A nanobody against a recombinase domain-containing protein

The target is a recombinase domain-containing protein from Pseudomonadota, or possibly one domain of it: MSSRVNRKLENSARVCIMIDRFRADGITEPGMLADALNAAGLRTNRGALWSLVEILRFQARPRPAKQIEAVLQLMRYKLI

The starting binder is a nanobody (VHH): EVQLVESGGGLVQAGGSLRLSCVASGIVIPSTVRAWYRQPPGNERDWVATIYRSLLMYADSVKGRFTVSRDNAKNTLYLQMNSLEPEDTATYYCWDLSSKIWGQGTLVTVSS

Predicted complex (target, then binder):
């Protein structure tokens, strides 16, 4: 499995996790989600800034559930 | 209504340190995203650092040299900048996601 594919899956998982956290805080508009992600230092898999259109395209894709769980465990460990 | 006022900029020699402050006034939402950006002369505004709840996030170019922190009692966001380089020369801006307000900026000049 190539390291490029693994990095893209990890990035997508981090974005999913952060969108979930932003939504829990009431940040739900796609344009605001894009602004929040950019301000969190997160970028698309191509390295570009998030836009409203990129959020809508991203949210239409299947979530990488296994990678999300792996990243969540890492984040819990570092945050505790 | 939220206002953000940055301060602490100035002229410093390479290798030096500065601490920037961003004082927020008005109603501040505790769960907001608060960030530092910078605009080098003749360039676009670049992300520097963000605080969101307990998460601290940094651009690769400043990791290990800059530290963002917050004093909730004073509604103040700080940016501690160490080991400054001439490429850190920029106007530094504070930004608040929930209000979408920018401060007016504070100029940092790092001389060689």
């Amino acid at each position: 499995m190539s390291s490029r594919v693994n990095r893209k899956l990890e990035n997508s998982a981090r974005v999913c996790i952060m969108i979930d956290r932003f939504r829990a805080d009431g940040i739900t508009e796609p344009g605001m989600l894009a602004d929040a992600l950019n301000a969190a230092g997160l970028r698309t898999n191509r390295g570009a800034l998030w836009s409203l259109v990129e959020i809508l395209r991203f949210q239409a894709r299947p979530r990488p559930a296994k990678q999300i769980e792996a990243v969540l465990q890492l984040m819990r460990y570092k945050l505790i | 209504e939220v206002q953000l006022v940055e301060s602490g900029g100035g002229l410093v020699q390479a290798g030096g340190s500065l601490r920037l402050s961003c004082v927020a006034s008005g109603i501040v939402i505790p769960s907001t995203v608060r960030a530092w950006y910078r605009q080098p002369p003749g360039n676009e505004r670049d992300w520097v650092a963000t605080i969101y709840r307990s998460l601290l996030m940094y651009a690769d170019s400043v990791k290990g040299r800059f530290t963002v922190s917050r004093d909730n009692a004073k509604n103040t966001l700080y940016l501690q900048m160490n080991s400054l380089e001439p490429e850190d020369t920029a106007t530094y801006y504070c930004w608040d996601l929930s209000s979408k307000i920018w401060g007016q900026g504070t100029l940092v000049t790092v001389s060689s």

The site on the target is mostly helical. M18, F22, M32 and the loop residue I27 offer nonpolar side chains, while A36, A39, A40 and G41 make a stretch of low relief that a larger group can approach closely. The polar members are R21, D25, E29, D35, N38 and R43. Numbering is sequential along each chain and follows no antibody scheme.

Every structure here, and every gain, loss or lack of change, is computed rather than measured. The starting design has no reliable placement on the target. Each mutant is built on the best design so far and compared with it, and mutations always belong to the binder.

The first mutant combines T50L in CDR2 with W95Y in CDR3 and is predicted to destabilize the complex. A small hydroxyl-bearing side chain becomes a larger hydrocarbon, and an indole shrinks to a phenol. Neither version of the binder is docked with confidence, so contacts cannot explain the loss. The starting design stays.

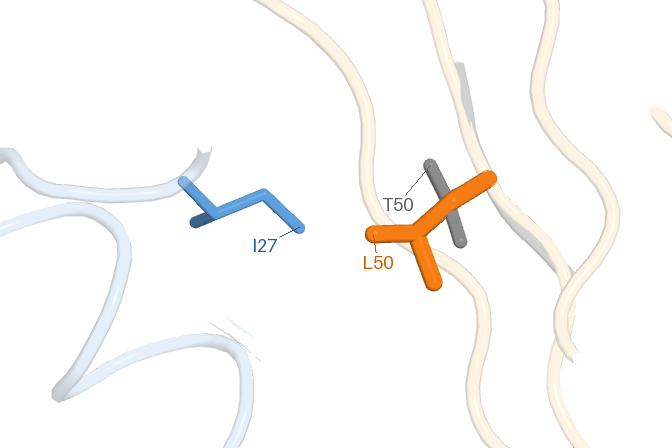
T50L near target I27, with the old binder laid onto the new pose, the old side chain in gray, the new one in orange and the target in blue. The close-ups each come from a single predicted structure, whose polar contacts are dashed; the description keeps to bonds found in a majority of the models.

L55K with L97V is also predicted to destabilize the complex. The pair adds a positive charge to CDR2 and shortens a nonpolar side chain in CDR3. The binder's position remains uncertain, and both leucines are retained.

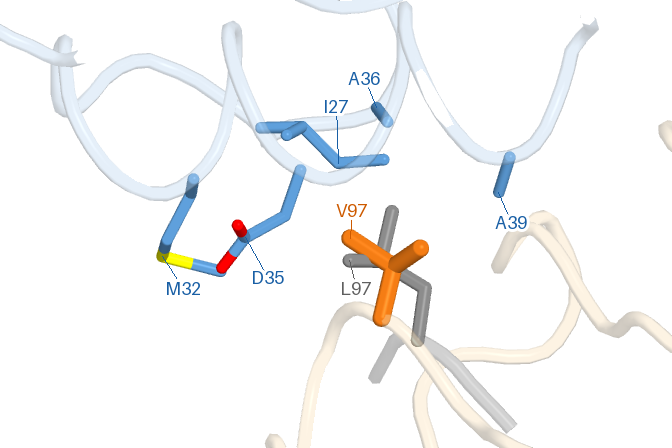
L97V with target I27, M32, D35, A36 and A39.

For T50V and Y52L, both in CDR2, the prediction is a less stable complex. Each removes a hydroxyl, and Y52L also gives up an aromatic ring. That leaves fewer ways to hydrogen bond, although the models are too uncertain to identify a lost bond.

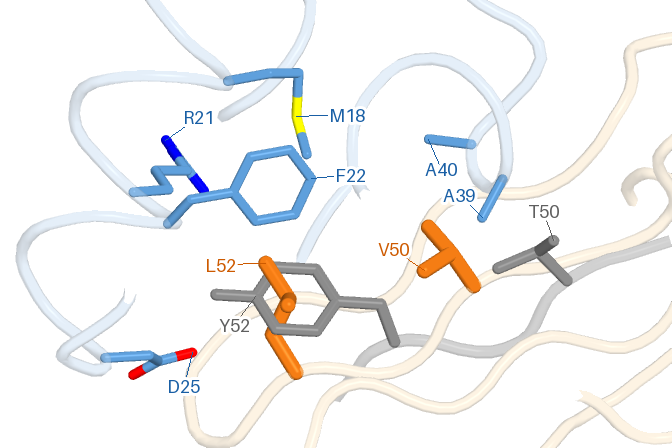
Y52L and T50V with target M18, R21, F22, D25, A39 and A40.

Pairing Y52V with L97F is predicted to be destabilizing. CDR2 loses a ring and CDR3 gains one, but the exchange yields no dependable binding geometry and is dropped.

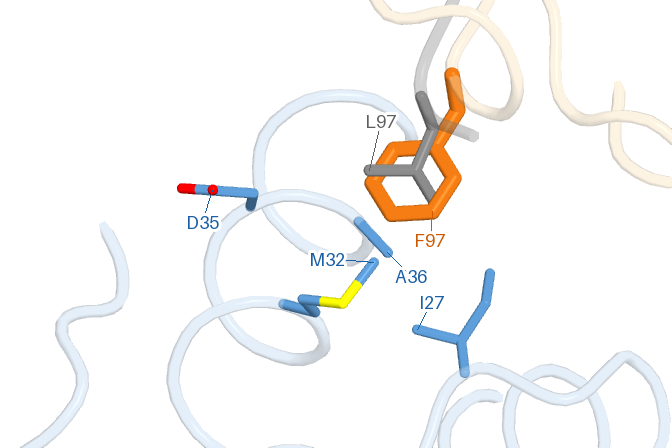
L97F with target I27, M32, D35 and A36.

The mutant carrying Y52G and L55D has lower predicted complex stability. Glycine removes the side chain and frees the backbone, while aspartate puts a short acid in place of leucine. With the docking unresolved, either could be responsible.

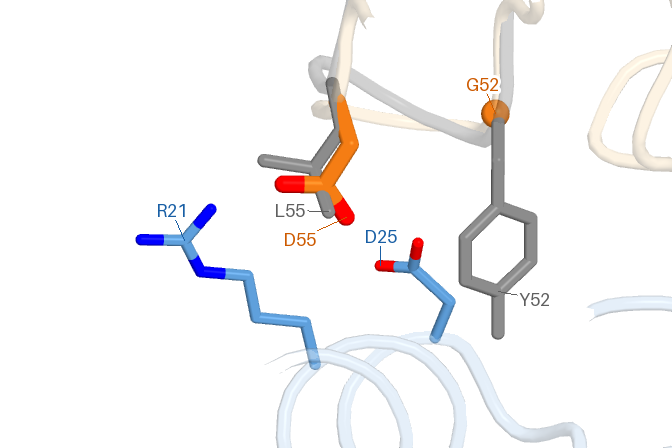
L55D and Y52G with target R21 and D25, the old binder superposed on the new pose.

S31D in CDR1, together with L97F, is predicted to destabilize the complex. Binder Y52 is intact this time, so losing that tyrosine cannot account for every setback. There is still no trustworthy interface to inspect.

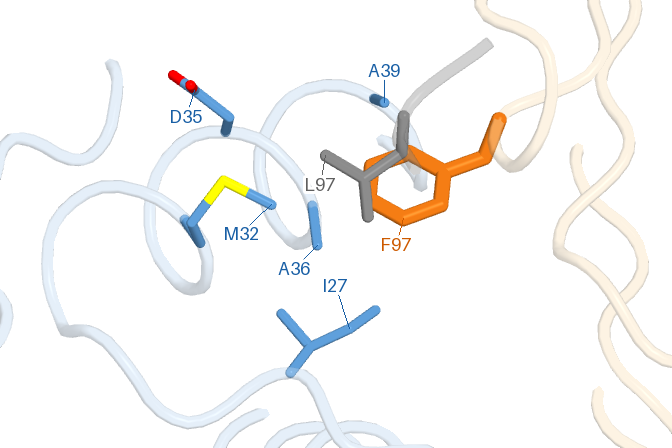
L97F among target I27, M32, D35, A36 and A39.

With V33P and L97F, predicted stability again falls. Proline restricts the CDR1 backbone and removes an amide hydrogen, which could disturb the loop, but the uncertain placement leaves that as conjecture.

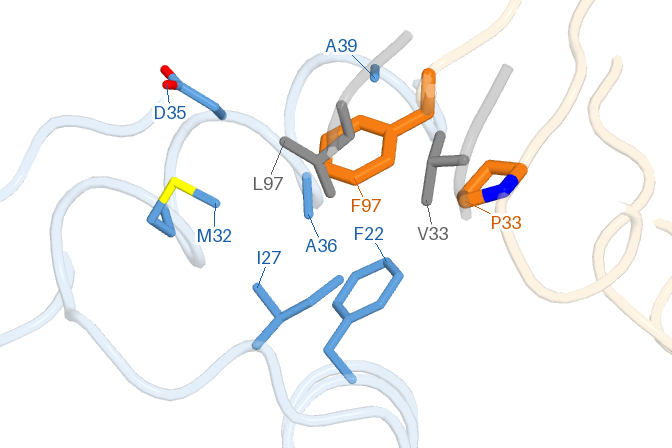
L97F and V33P with target F22, I27, M32, D35, A36 and A39.

S31G alongside L97F is likewise predicted to destabilize the complex, and the binder remains poorly located. L97F has now lost ground with four different partners. That suggests extra bulk here is not enough to establish an interface, though it does not show that phenylalanine alone is harmful.

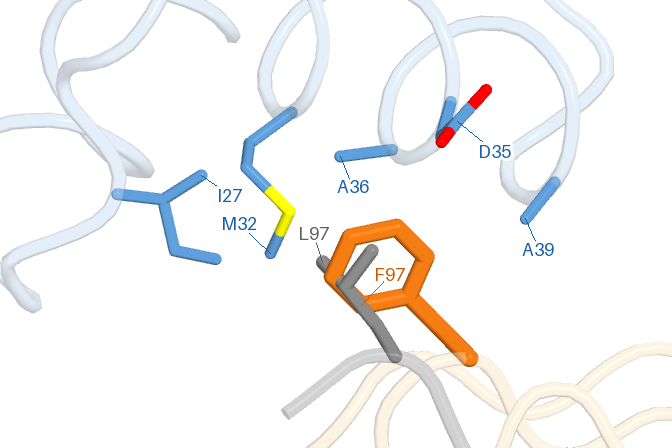
L97F beside target I27, M32, D35, A36 and A39.

Y52P and M57Q together give a predicted destabilization. CDR2 trades an aromatic ring for a backbone constraint and a nonpolar thioether for a polar amide. It may simply have less surface worth burying, but there are no reliable contacts to confirm this.

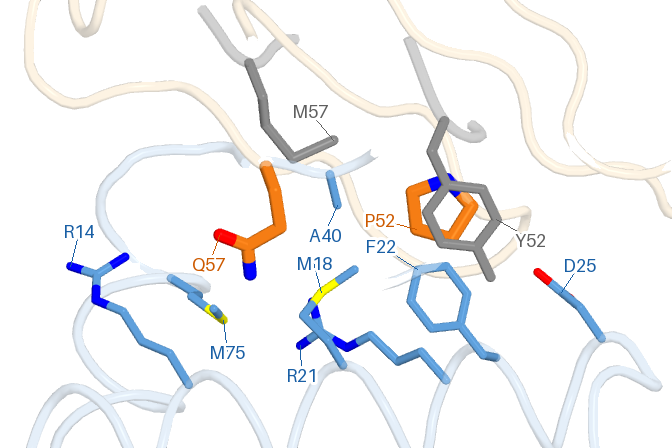
Y52P and M57Q with target R14, M18, R21, F22, D25, A40 and M75.

A mutant spanning all three CDRs, with S31T, Y52L and L97E, is predicted to destabilize the complex. The sharpest chemical change is the acid at binder position 97, which would be costly to bury. Without a settled orientation, its share of the loss is unknown.

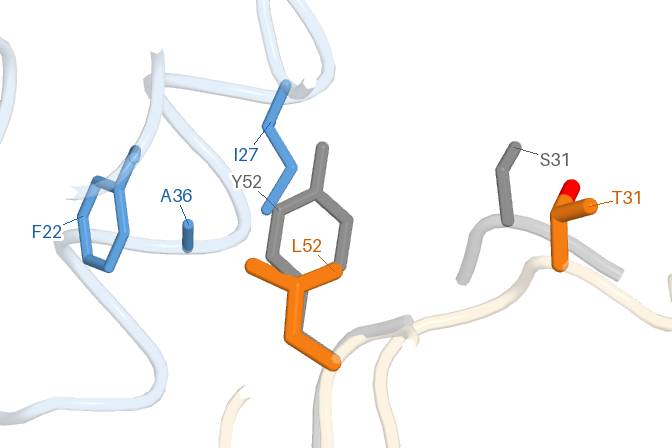
Y52L and S31T with target F22, I27 and A36, the old binder overlaid on the new pose.

Combining S31A, T50V and Y52D lowers the predicted stability of the complex. Two small polar side chains become nonpolar and the tyrosine becomes a short acid. The docking is again too doubtful to interpret.

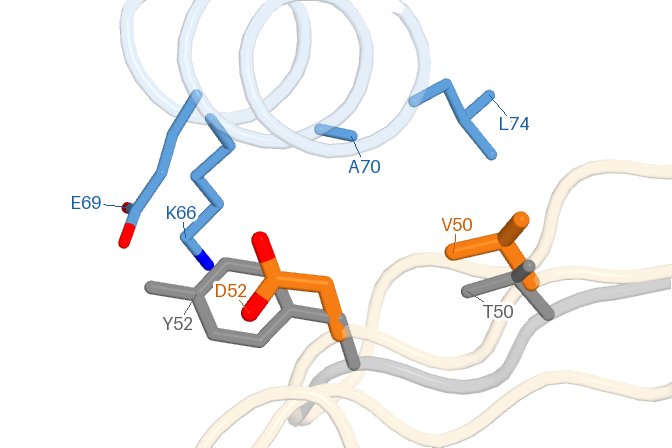
Y52D and T50V with target K66, E69, A70 and L74, the old binder laid onto the new pose.

S31Q with R53L is predicted to destabilize the complex as well. It lengthens a polar side chain in CDR1 and removes a positive charge from CDR2, with no credible contacts before or after. The starting sequence is still the best design so far.

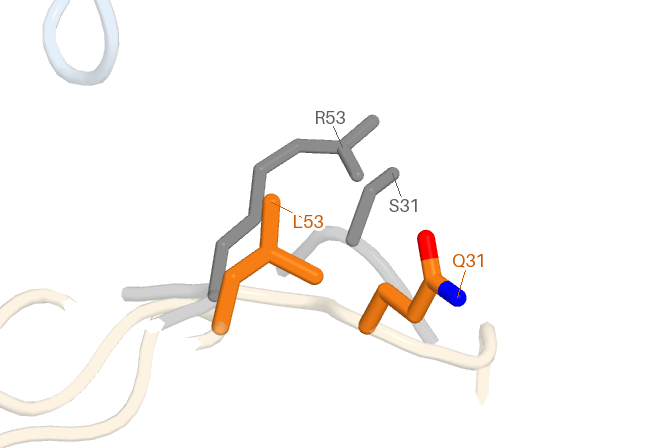
R53L and S31Q, with the old binder superposed on the new pose and no target residue near enough to draw.

T32F with M57F is predicted to stabilize the complex by a large margin. The binder now has a well-defined position. Its F32 in CDR1 lies against target D25, and its F57 in CDR2 rests on target A40. Phenylalanine offers a broader face than threonine and is less flexible than methionine, and an alanine lets such a ring come close to the helix. The rings may fix the orientation by engaging separate parts of the site, but they arrive together, so neither can take the credit alone. Both are carried forward.

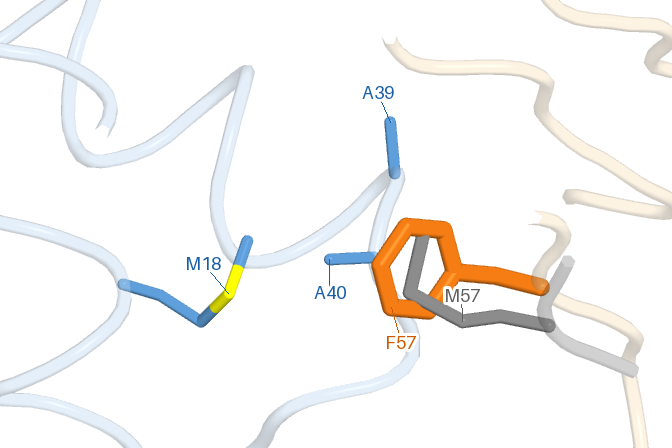
M57F with target M18, A39 and A40.

On that background, S31L and L55E are predicted to stabilize the complex further. Binder position 31 has no persistent contact as either serine or leucine. Binder L55 only grazes target M18 and R21, whereas E55 forms a salt bridge with that arginine. Exchanging an underused hydrophobe for a complementary charge is the likeliest explanation, although S31L could contribute indirectly. The earlier L55D also supplied an acid, but a shorter one, coupled to Y52G in a binder with no defined placement. S31L and L55E join the best design so far.

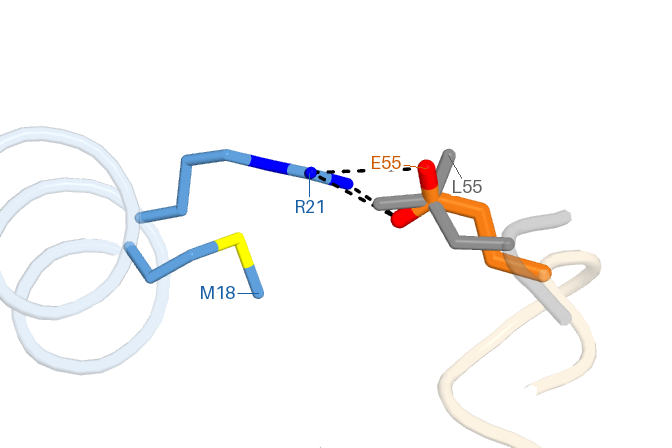
L55E with target M18 and R21.

Adding V28T, V33F and S98R brings a predicted stabilization. Binder V33 makes only glancing contact with target F22, I27 and A39, while F33 sits against target F22, A36 and A39. The larger ring plausibly fills nonpolar space that valine can hardly reach. Binder T50 loses its packing against target A39, so the gain comes with some rearrangement. Binder position 28 has no steady contact either way, and position 98 just brushes target M32 as serine or arginine. The contacts point to V33F without isolating it, and all three mutations are kept.

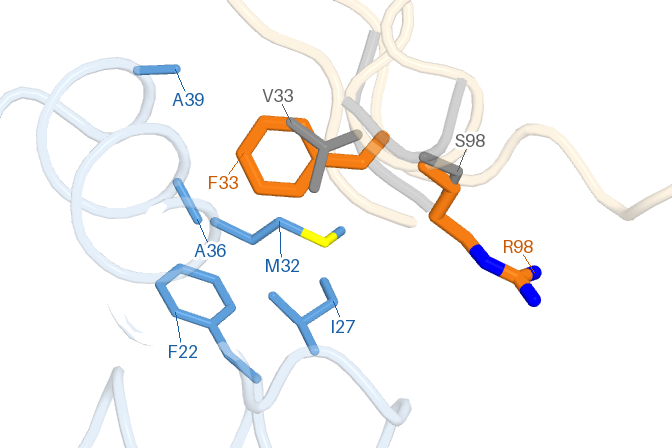
V33F and S98R with target F22, I27, M32, A36 and A39.

F57Y with L97R is predicted to destabilize the complex severely. Beforehand, binder F57 covers target A40 and binder L97 nestles against target I27 and A36. Afterwards the binder can no longer be placed reliably. Both mutations bring polar groups to nonpolar contacts, where they would probably shed water with little in return. Arginine is the more drastic substitution, but the tyrosine hydroxyl may also matter. Both are discarded.

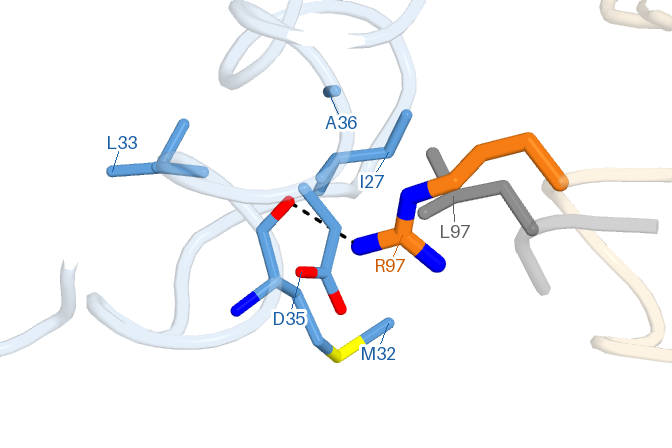
L97R with target I27, M32, L33, D35 and A36.

I29G, R34Q and S54K leave the predicted stability about the same. None of these binder positions holds a lasting contact with the target before or after, which may be why sizeable changes in bulk and charge count for so little. The best design so far is unchanged.

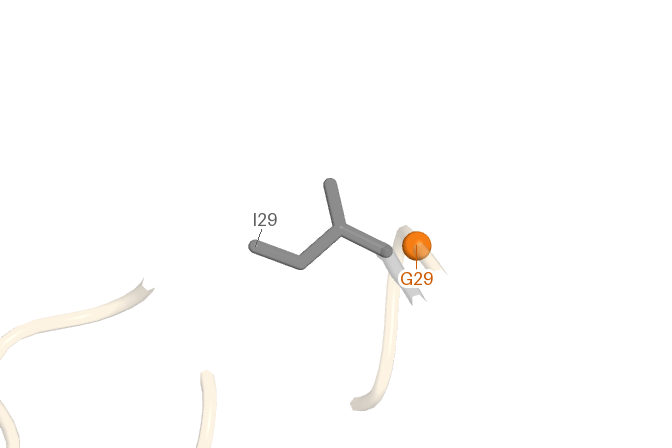
I29G, with no target residue close enough to draw.

R34Q and S54K on their own are predicted to be essentially neutral too. They move a positive charge from CDR1 to CDR2 without engaging the target, and are not adopted. Comparison with the preceding mutant suggests that I29G has little effect in this setting.

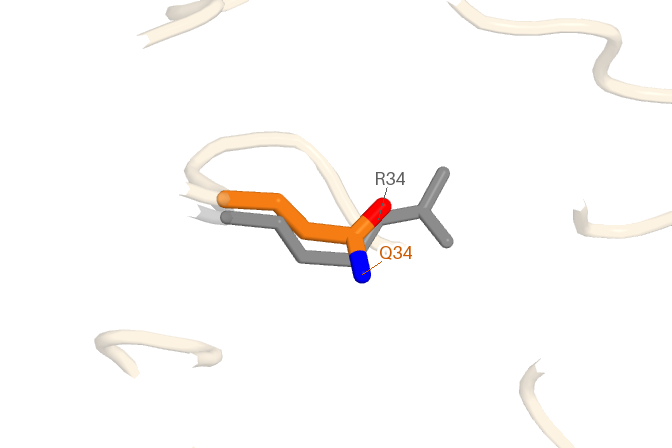
R34Q, with no target residue within drawing range.

With S54K and S99N, the complex is predicted to be about as stable as before. Neither the serines nor their replacements touch the target consistently, in keeping with positions outside the interface. Neither mutation is carried forward.

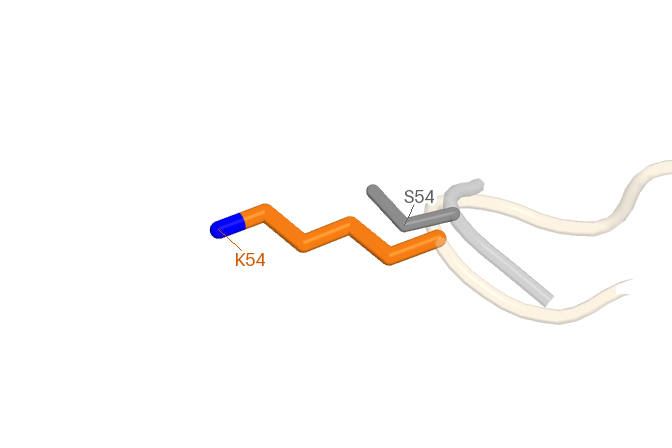
S54K, with no target residue near enough to show.

The best design overall carries V28T, S31L, T32F, V33F, L55E, M57F and S98R. Its interface is modelled with confidence, and its complex is predicted to be far more stable than that of the starting design.

Its sequence is: EVQLVESGGGLVQAGGSLRLSCVASGITIPLFFRAWYRQPPGNERDWVATIYRSELFYADSVKGRFTVSRDNAKNTLYLQMNSLEPEDTATYYCWDLRSKIWGQGTLVTVSS

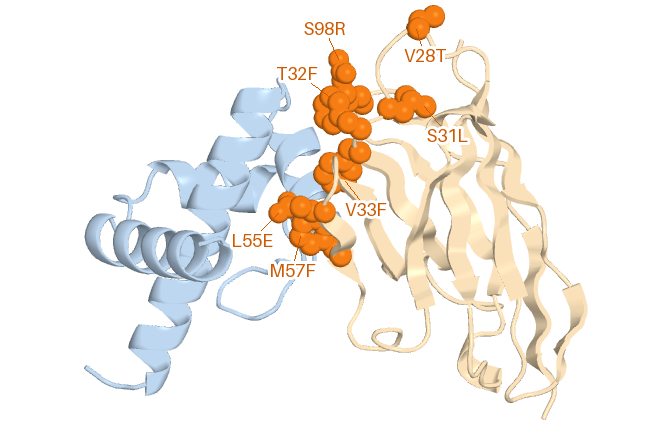
The whole final complex, with the target in pale blue, the binder in pale orange and side chains that differ from the start as orange spheres.

The predictions favor a binder that lays broad nonpolar side chains over this target's helices. Binder F33 covers target F22, A36 and A39, and binder F57 meets target A40. The binder's framework W47 lies across target A39, A40 and G41, and both it and binder T50 hydrogen bond to the backbone of target A39. From CDR3, L97 contacts target I27 and A36, W95 rests against target D35, and K100 lies along target M32.

Around that core, the models favor matched polar partners, with binder E55 paired to target R21 and binder R53 to target D25, against which binder F32 also packs. Binder Y52 serves both roles, packing against target M18, F22 and D25 while hydrogen bonding to that aspartate and to the backbone of target R21. Every mutant that replaces this tyrosine fares worse, though always with other mutations and before the binder has a defined position.

The predicted preference, then, is for aromatic rings at binder positions 32, 33 and 57, tyrosine at 52, a base at 53, glutamate at 55 and leucine at 97, with the backbone hydrogen bonds from 47 and 50 preserved. These preferences rest on grouped mutations and modelled contacts. The clearest thing to avoid is adding polarity at binder positions 57 and 97 together, while the substitutions tried at 29, 34, 54 and 99 offer little predicted gain or loss.